Researcher: The target is a DUF3892 domain-containing protein from Eubacteriales: MKNSKIIKIKKNHDGKITDVLLENGEILPLNHAIMMAREHIIEGVGVVKGKDGGEYLVADPDIMDVENLKDLPKF

The starting nanobody, numbered sequentially, is: DVQLVESGGGLVQPGGSLRLSCAASGFTISTALMSWFRQAPGKEREFIGAISPGSGTTYYAVSEKGRFTISRDNSKNTLYLQMNSLRPEDTAVYYCAAIGPYGSDETGYPPEYWGQGTLVTVSS

Here is the predicted structure of the unmutated complex.
Amino acid sequence: MKNSKIIKIKKNHDGKITDVLLENGEILPLNHAIMMAREHIIEGVGVVKGKDGGEYLVADPDIMDVENLKDLPKF
Amino acid sequence: DVQLVESGGGLVQPGGSLRLSCAASGFTISTALMSWFRQAPGKEREFIGAISPGSGTTYYAVSEKGRFTISRDNSKNTLYLQMNSLRPEDTAVYYCAAIGPYGSDETGYPPEYWGQGTLVTVSS
Repeated sequence: MKNSKIIKIKKNHDGKITDVLLENGEILPLNHAIMMAREHIIEGVGVVKGKDGGEYLVADPDIMDVENLKDLPKF
Repeated sequence: DVQLVESGGGLVQPGGSLRLSCAASGFTISTALMSWFRQAPGKEREFIGAISPGSGTTYYAVSEKGRFTISRDNSKNTLYLQMNSLRPEDTAVYYCAAIGPYGSDETGYPPEYWGQGTLVTVSS
């Protein structure tokens, strides 16, 4: 079964990603997308741990059309 | 306070079926990403699948072969795992987990809550 990819992002007024839109039409809060990426059910992204202890989504540019998720179309 | 209580585990013969329940209290189940995990003796915890808040879209581990089905009943605030065609390798403690939506500020990690698990033993 084929996993969905992130196709658009939503940002808050500070420019930070708050939500993502999947190919299947579902909108996920970022923390749900991170959990799903951790479990390998979102195609083309991984999870890295930052210095603050936080987890972040990282795009795989070989699978995604962008090198940075922030460059995806907005919704 | 948030609490998740799994039930429905037990001894079942190979080829059998079992439905697990996860009763939630302290939050509305449809507002959280609800998921099932399992841990067999001596192994790392393994993701089974999740059901999204609101719409209830289900997602399953890539290795899942369609024997397990996740559902929820919002009127009972309960998550379910239907397991069919059970095999001895399905023997494990099964856990439900909840991740609430992003909590609003820059601290990063929303609450992640876990039940204490229910044991499923598949043996002849």

Modeller: All structures and binding outcomes here are computational estimates, not measurements.

Researcher: My colleague expects L33F/S35F/Y59F/Y109H to bind more poorly than the starting design. Do you agree?

Modeller: Yes, predicted binding is weaker, with no reliable pose. Y59F removes a CDR2 hydroxyl where the tyrosine hydrogen-bonds to target N24 and E26, while the two CDR1 phenylalanines may crowd target M35. Any of the four changes could contribute.

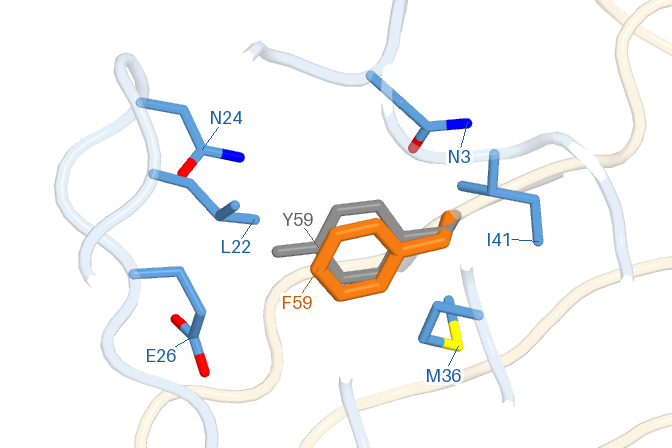
Y59F near target L22, N24, E26, M36 and I41, with the old side chain gray, the new one orange and target residues blue. Only one of the repeated predictions is pictured each time, with dashes for its possible hydrogen bonds; some don't hold up in repeat predictions, and the text doesn't count them.

Researcher: Is Y102R/E112L predicted to bind more strongly?

Modeller: No, it appears weaker. In the starting CDR3, Y102 makes a backbone hydrogen bond to target N31, and E112 grazes target R38. Losing that acid near an arginine may matter, but the variant's placement is too uncertain to tell.

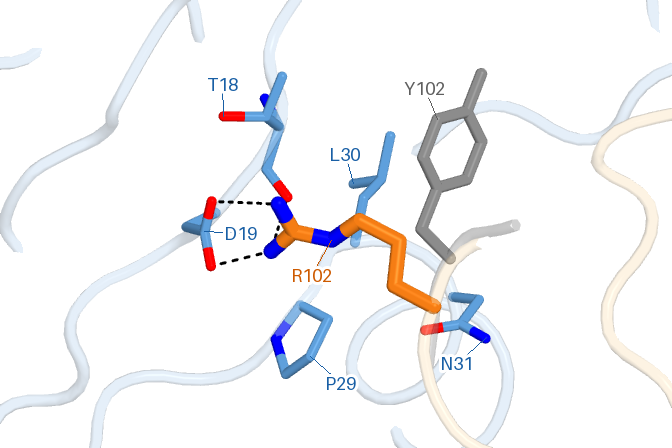
Y102R near target D19, P29 and N31.

Researcher: Would S35I/S52R/I99H/Y109H compromise the binder's hold?

Modeller: Yes, the predicted hold weakens, and no convincing pose emerges. Binder S52 originally hydrogen-bonds to target E26, and I99 rests against target H32 and M35. Arginine may be too long for the first site, and histidine too polar for the second.

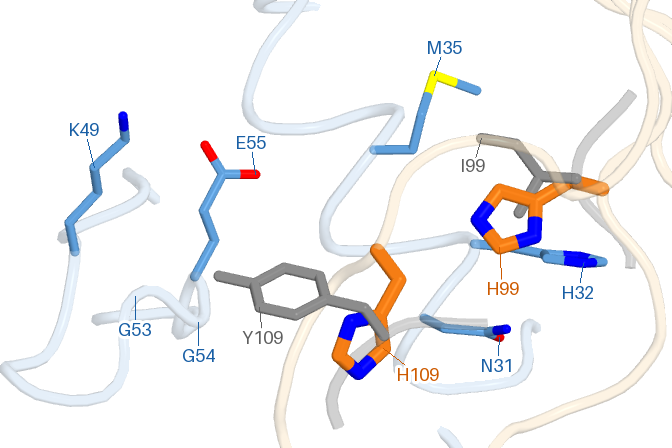
I99H and Y109H near target N31, H32, M35 and E55.

Researcher: Is A32T/S35V likely to gain or lose affinity?

Modeller: Neither: predicted affinity holds, so the starting design remains the current lead. Valine packs against target M35, which serine only brushes, while binder T32 finds no lasting partner. Elsewhere, binder P101 gains packing as L33, F37 and I99 lose some, perhaps cancelling out.

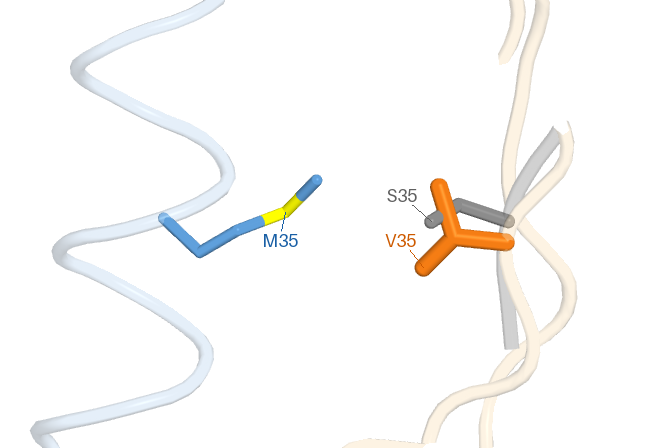
S35V beside target M35.

Researcher: Does S52T/I99L reduce affinity?

Modeller: No, it raises predicted affinity and becomes the current lead. Threonine keeps the hydrogen bond to target E26 and, with its extra methyl group, also packs against it, as binder T57 now does. Leucine preserves isoleucine's contacts with target H32 and M35. The new packing is in CDR2, though either change could be responsible.

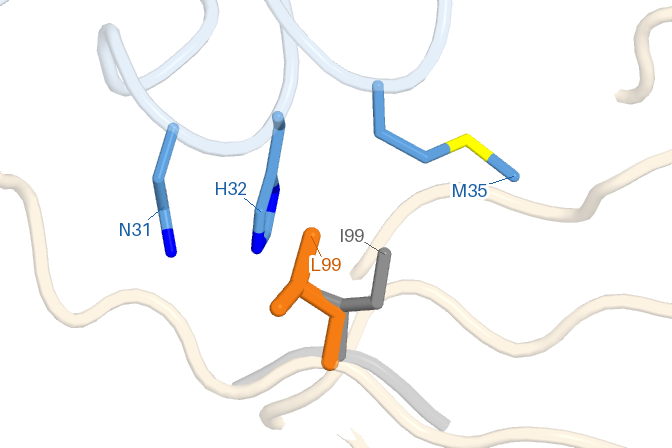
I99L near target N31, H32 and M35.

Researcher: My colleague thinks adding P53A/Y102R weakens binding. Is that so?

Modeller: No, modelled binding strengthens, and both changes carry forward. Where tyrosine now only skims target N31, arginine forms a salt bridge with target D19 and lies against P29. Alanine gives up proline's packing on target H32, but binder T52 gains target L28 and M36, possibly because CDR2 settles differently. Arginine's presence here suggests that E112L, or the surrounding sequence, accounts for the earlier loss.

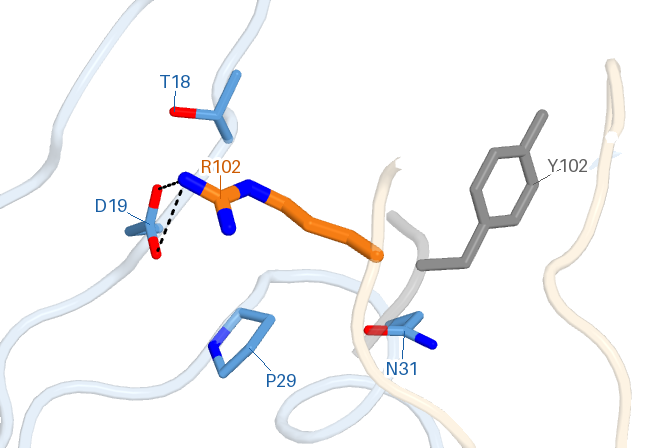
Y102R with target T18, D19, P29 and N31.

Researcher: Is T57I/T107S predicted to bind more strongly?

Modeller: No, it appears comparable, and the current lead stays. Isoleucine trades a hydrogen bond to target E26 for packing on the same residue, plausibly an even exchange. Neither side chain at binder position 107 steadily touches the target.

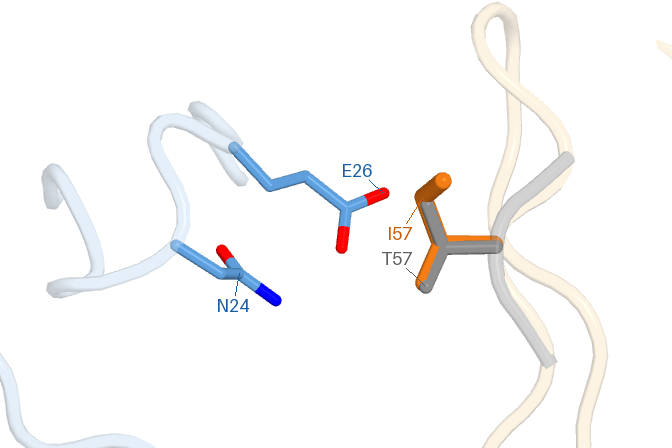
T57I near target N24 and E26.

Researcher: Would T52S/A53P/L99I/Y109D loosen the hold?

Modeller: Yes, the predicted loss is large. Three changes restore starting residues, and serine keeps the bond to target E26 but loses threonine's packing on E26, L28 and M36. Binder D109 replaces a tyrosine that hardly reaches target N31 and sits near target E55, where like charges may repel.

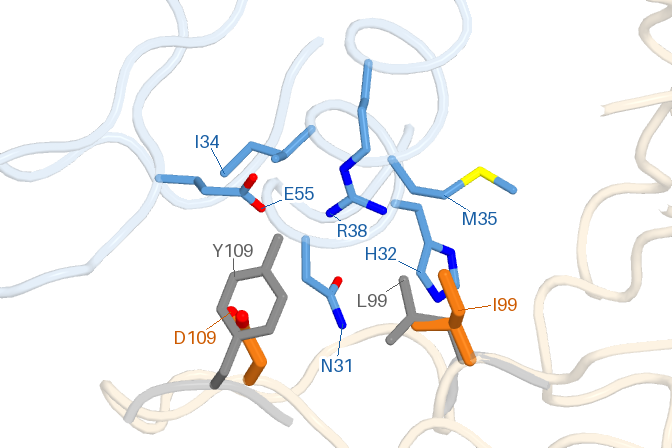
L99I and Y109D near target N31, H32, M35, R38 and E55.

Researcher: Should S55R/Y59L gain or lose affinity?

Modeller: It is expected to lose a great deal, and has no dependable pose. Both original residues hydrogen-bond to target E26, and the tyrosine also bonds to target N24 and covers M36 and I41. An arginine near this acid apparently cannot make up for losing both hydroxyls and the ring.

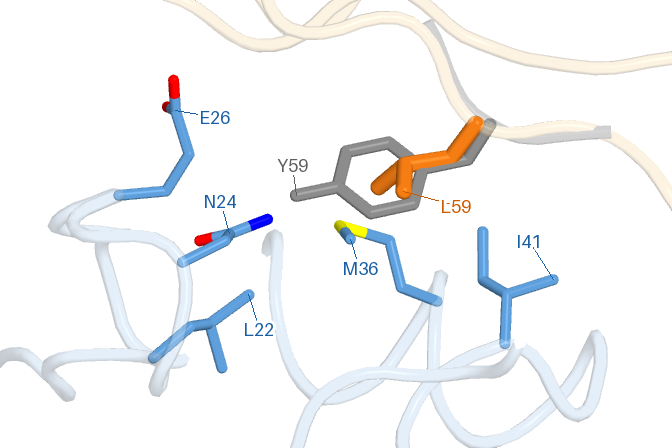
Y59L near target N24, E26, M36 and I41.

Researcher: Does S35K/G100D reduce affinity?

Modeller: Yes, computed affinity falls sharply. Lysine adds a salt bridge to target E39 and contacts with M35, but binder framework residues F37 and F47 lose that methionine. Replacing binder G100 also costs backbone hydrogen bonds to target N31 and H32. These losses seem to outweigh the new charge pairing.

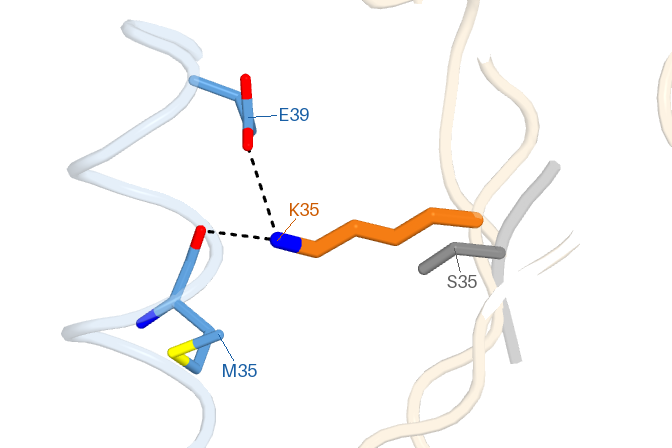
S35K beside target M35 and E39.

Researcher: Does T57I/L99G bind more poorly, as my colleague suspects?

Modeller: Yes, predicted binding is far poorer, with no settled pose. Glycine removes the side chain that lies against target N31, H32 and M35. Since T57I is tolerated alongside T107S, L99G is the likelier cause.

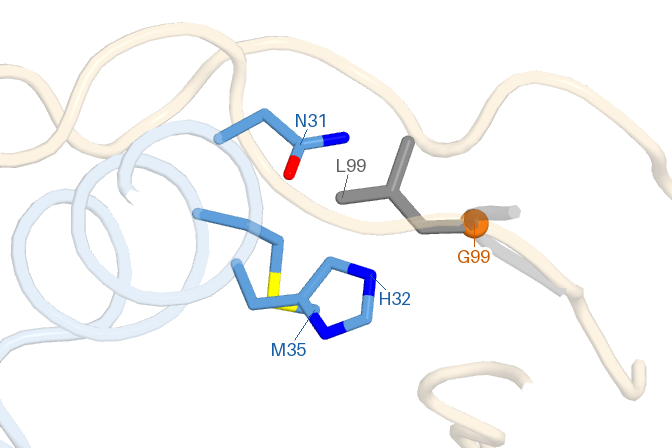
L99G near target N31, H32 and M35, with the variant laid onto the earlier design's pose.

Researcher: Is T52F/Y109F predicted to bind more tightly?

Modeller: No, it appears much weaker and cannot be placed confidently. Phenylalanine lacks the hydroxyl that binder T52 offers target E26, and may be too bulky beside target L28 and M36. Binder Y109 makes little contact in the current lead, so position 52 is more suspect.

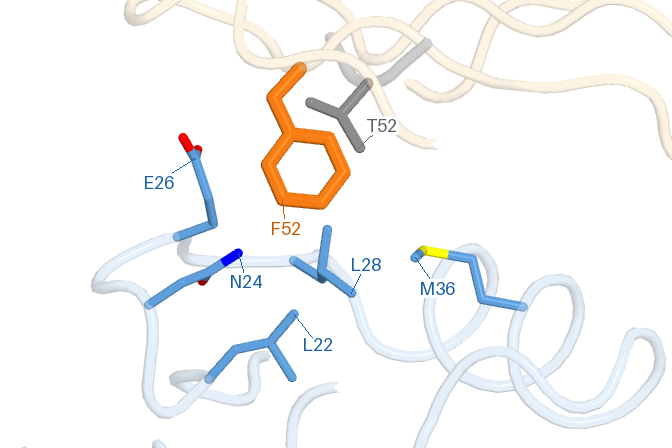
T52F near target E26, L28 and M36.

Researcher: Would T52S/L99G compromise the hold?

Modeller: Yes, severely in the predictions, again without a trustworthy pose. Serine drops threonine's methyl near target L28 and M36, and glycine removes leucine's cover of target H32 and M35. Both patches probably need that nonpolar bulk.

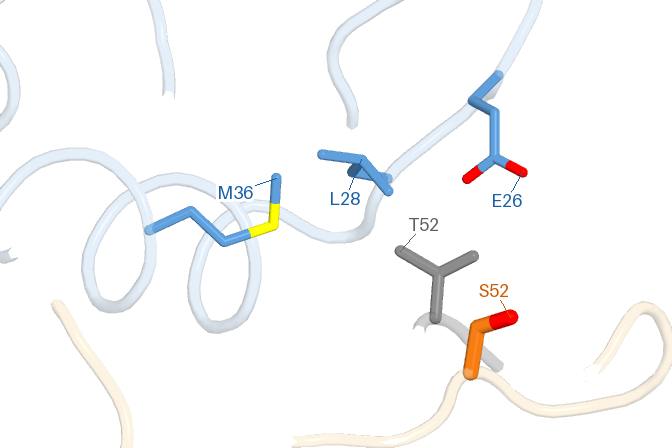
T52S near target E26, L28 and M36.

Researcher: How would you assess S35R/G100P for affinity?

Modeller: Predicted affinity is about level, so the current lead stands. Arginine reaches target M35 and pairs with E39, while binder F37 and F47 lose M35, much as with lysine. Proline, however, keeps the backbone bonds to target N31 and H32. That points to G100D as the trouble in S35K/G100D, without proving it.

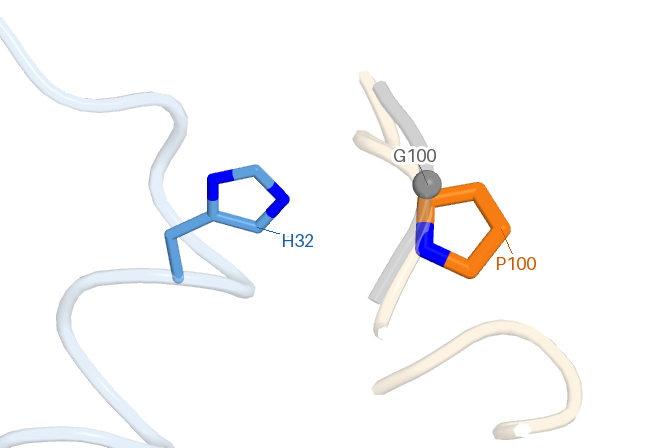
G100P beside target H32.

Researcher: Does T57I/S104H/E106Q/Y109D lower affinity?

Modeller: No, predicted affinity rises, making this the current lead. Binder E106 has no stable contact, whereas neutral glutamine packs against target K16 and Y56 and hydrogen-bonds to the backbone of I17. Binder D109 now makes a backbone hydrogen bond to target R38, so its effect seems to depend on context. Binder I57 again swaps its bond to target E26 for packing, and H104, like serine, stays unengaged. The wider CDR3 contact may explain the gain, but no change is isolated.

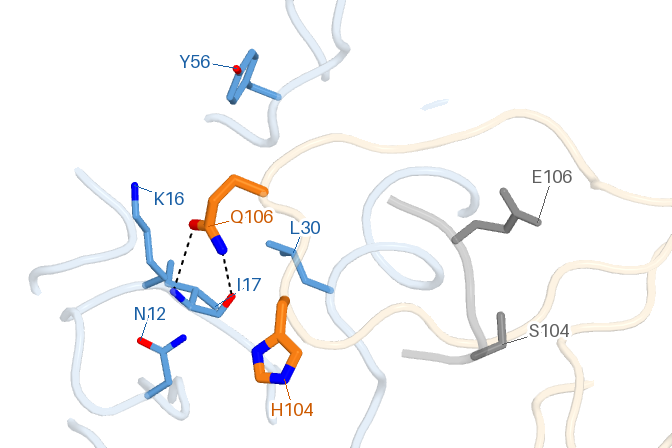
E106Q and S104H near target K16, I17 and Y56, with the old binder laid onto the new pose.

Researcher: My colleague expects poorer binding from L33F/Q106E. What is your view?

Modeller: Modelled binding is indeed far poorer, with no credible pose. Binder L33 fits against target H32, M35 and M36, where phenylalanine may be too large, and Q106E puts the glutamine's new contacts at risk. Earlier leads dock with E106, whereas neither variant carrying L33F docks confidently, which suggests crowding contributes.

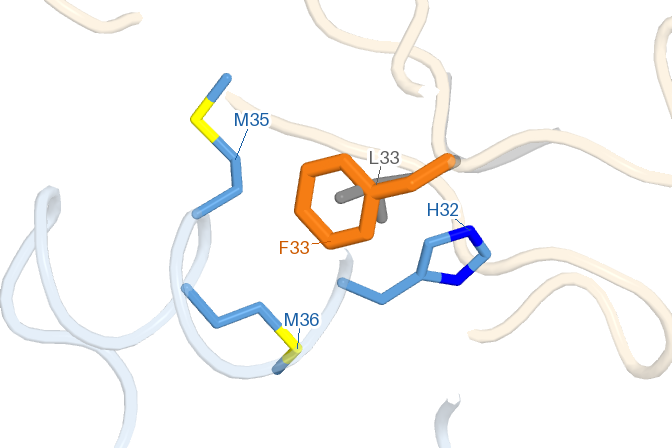
L33F near target H32, M35 and M36.

Researcher: Which design is best overall?

Modeller: The one carrying S52T/P53A/T57I/I99L/Y102R/S104H/E106Q/Y109D. It is predicted to bind far better than the start, with moderate confidence in its interface. Its sequence is: DVQLVESGGGLVQPGGSLRLSCAASGFTISTALMSWFRQAPGKEREFIGAITAGSGITYYAVSEKGRFTISRDNSKNTLYLQMNSLRPEDTAVYYCAALGPRGHDQTGDPPEYWGQGTLVTVSS

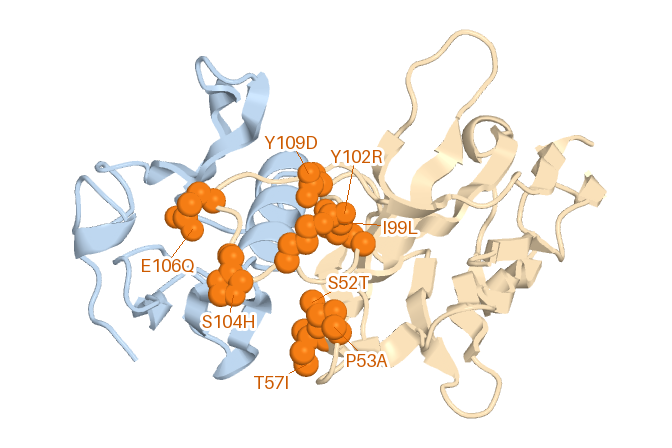
The final complex, with the target pale blue, the binder pale orange and side chains that differ from the start as orange spheres.

Researcher: What does this target want from a binder?

Modeller: The predictions favor hydroxyls around target E26, from binder T52, S55 and Y59, with the threonine and tyrosine also covering nearby nonpolar residues. Along the target's surface from H32 to I41, they favor leucines at binder positions 33 and 99, supported by aromatic F37 and F47. In CDR3, they favor backbone bonds from positions 99, 100 and 102 to target N31 and H32, with glycine or proline at 100. Binder R102 and Q106 each accompany a gain, though the arginine's salt bridge to target D19 does not persist in the final model.

They disfavor variants with bulky residues at binder positions 33 or 52, glycine at 99, aspartate at 100, or no tyrosine at 59, all inferred from combined changes. An added salt bridge from position 35 brings no predicted gain in either variant that has one, so preserving the existing packing and hydrogen bonds looks the better priority.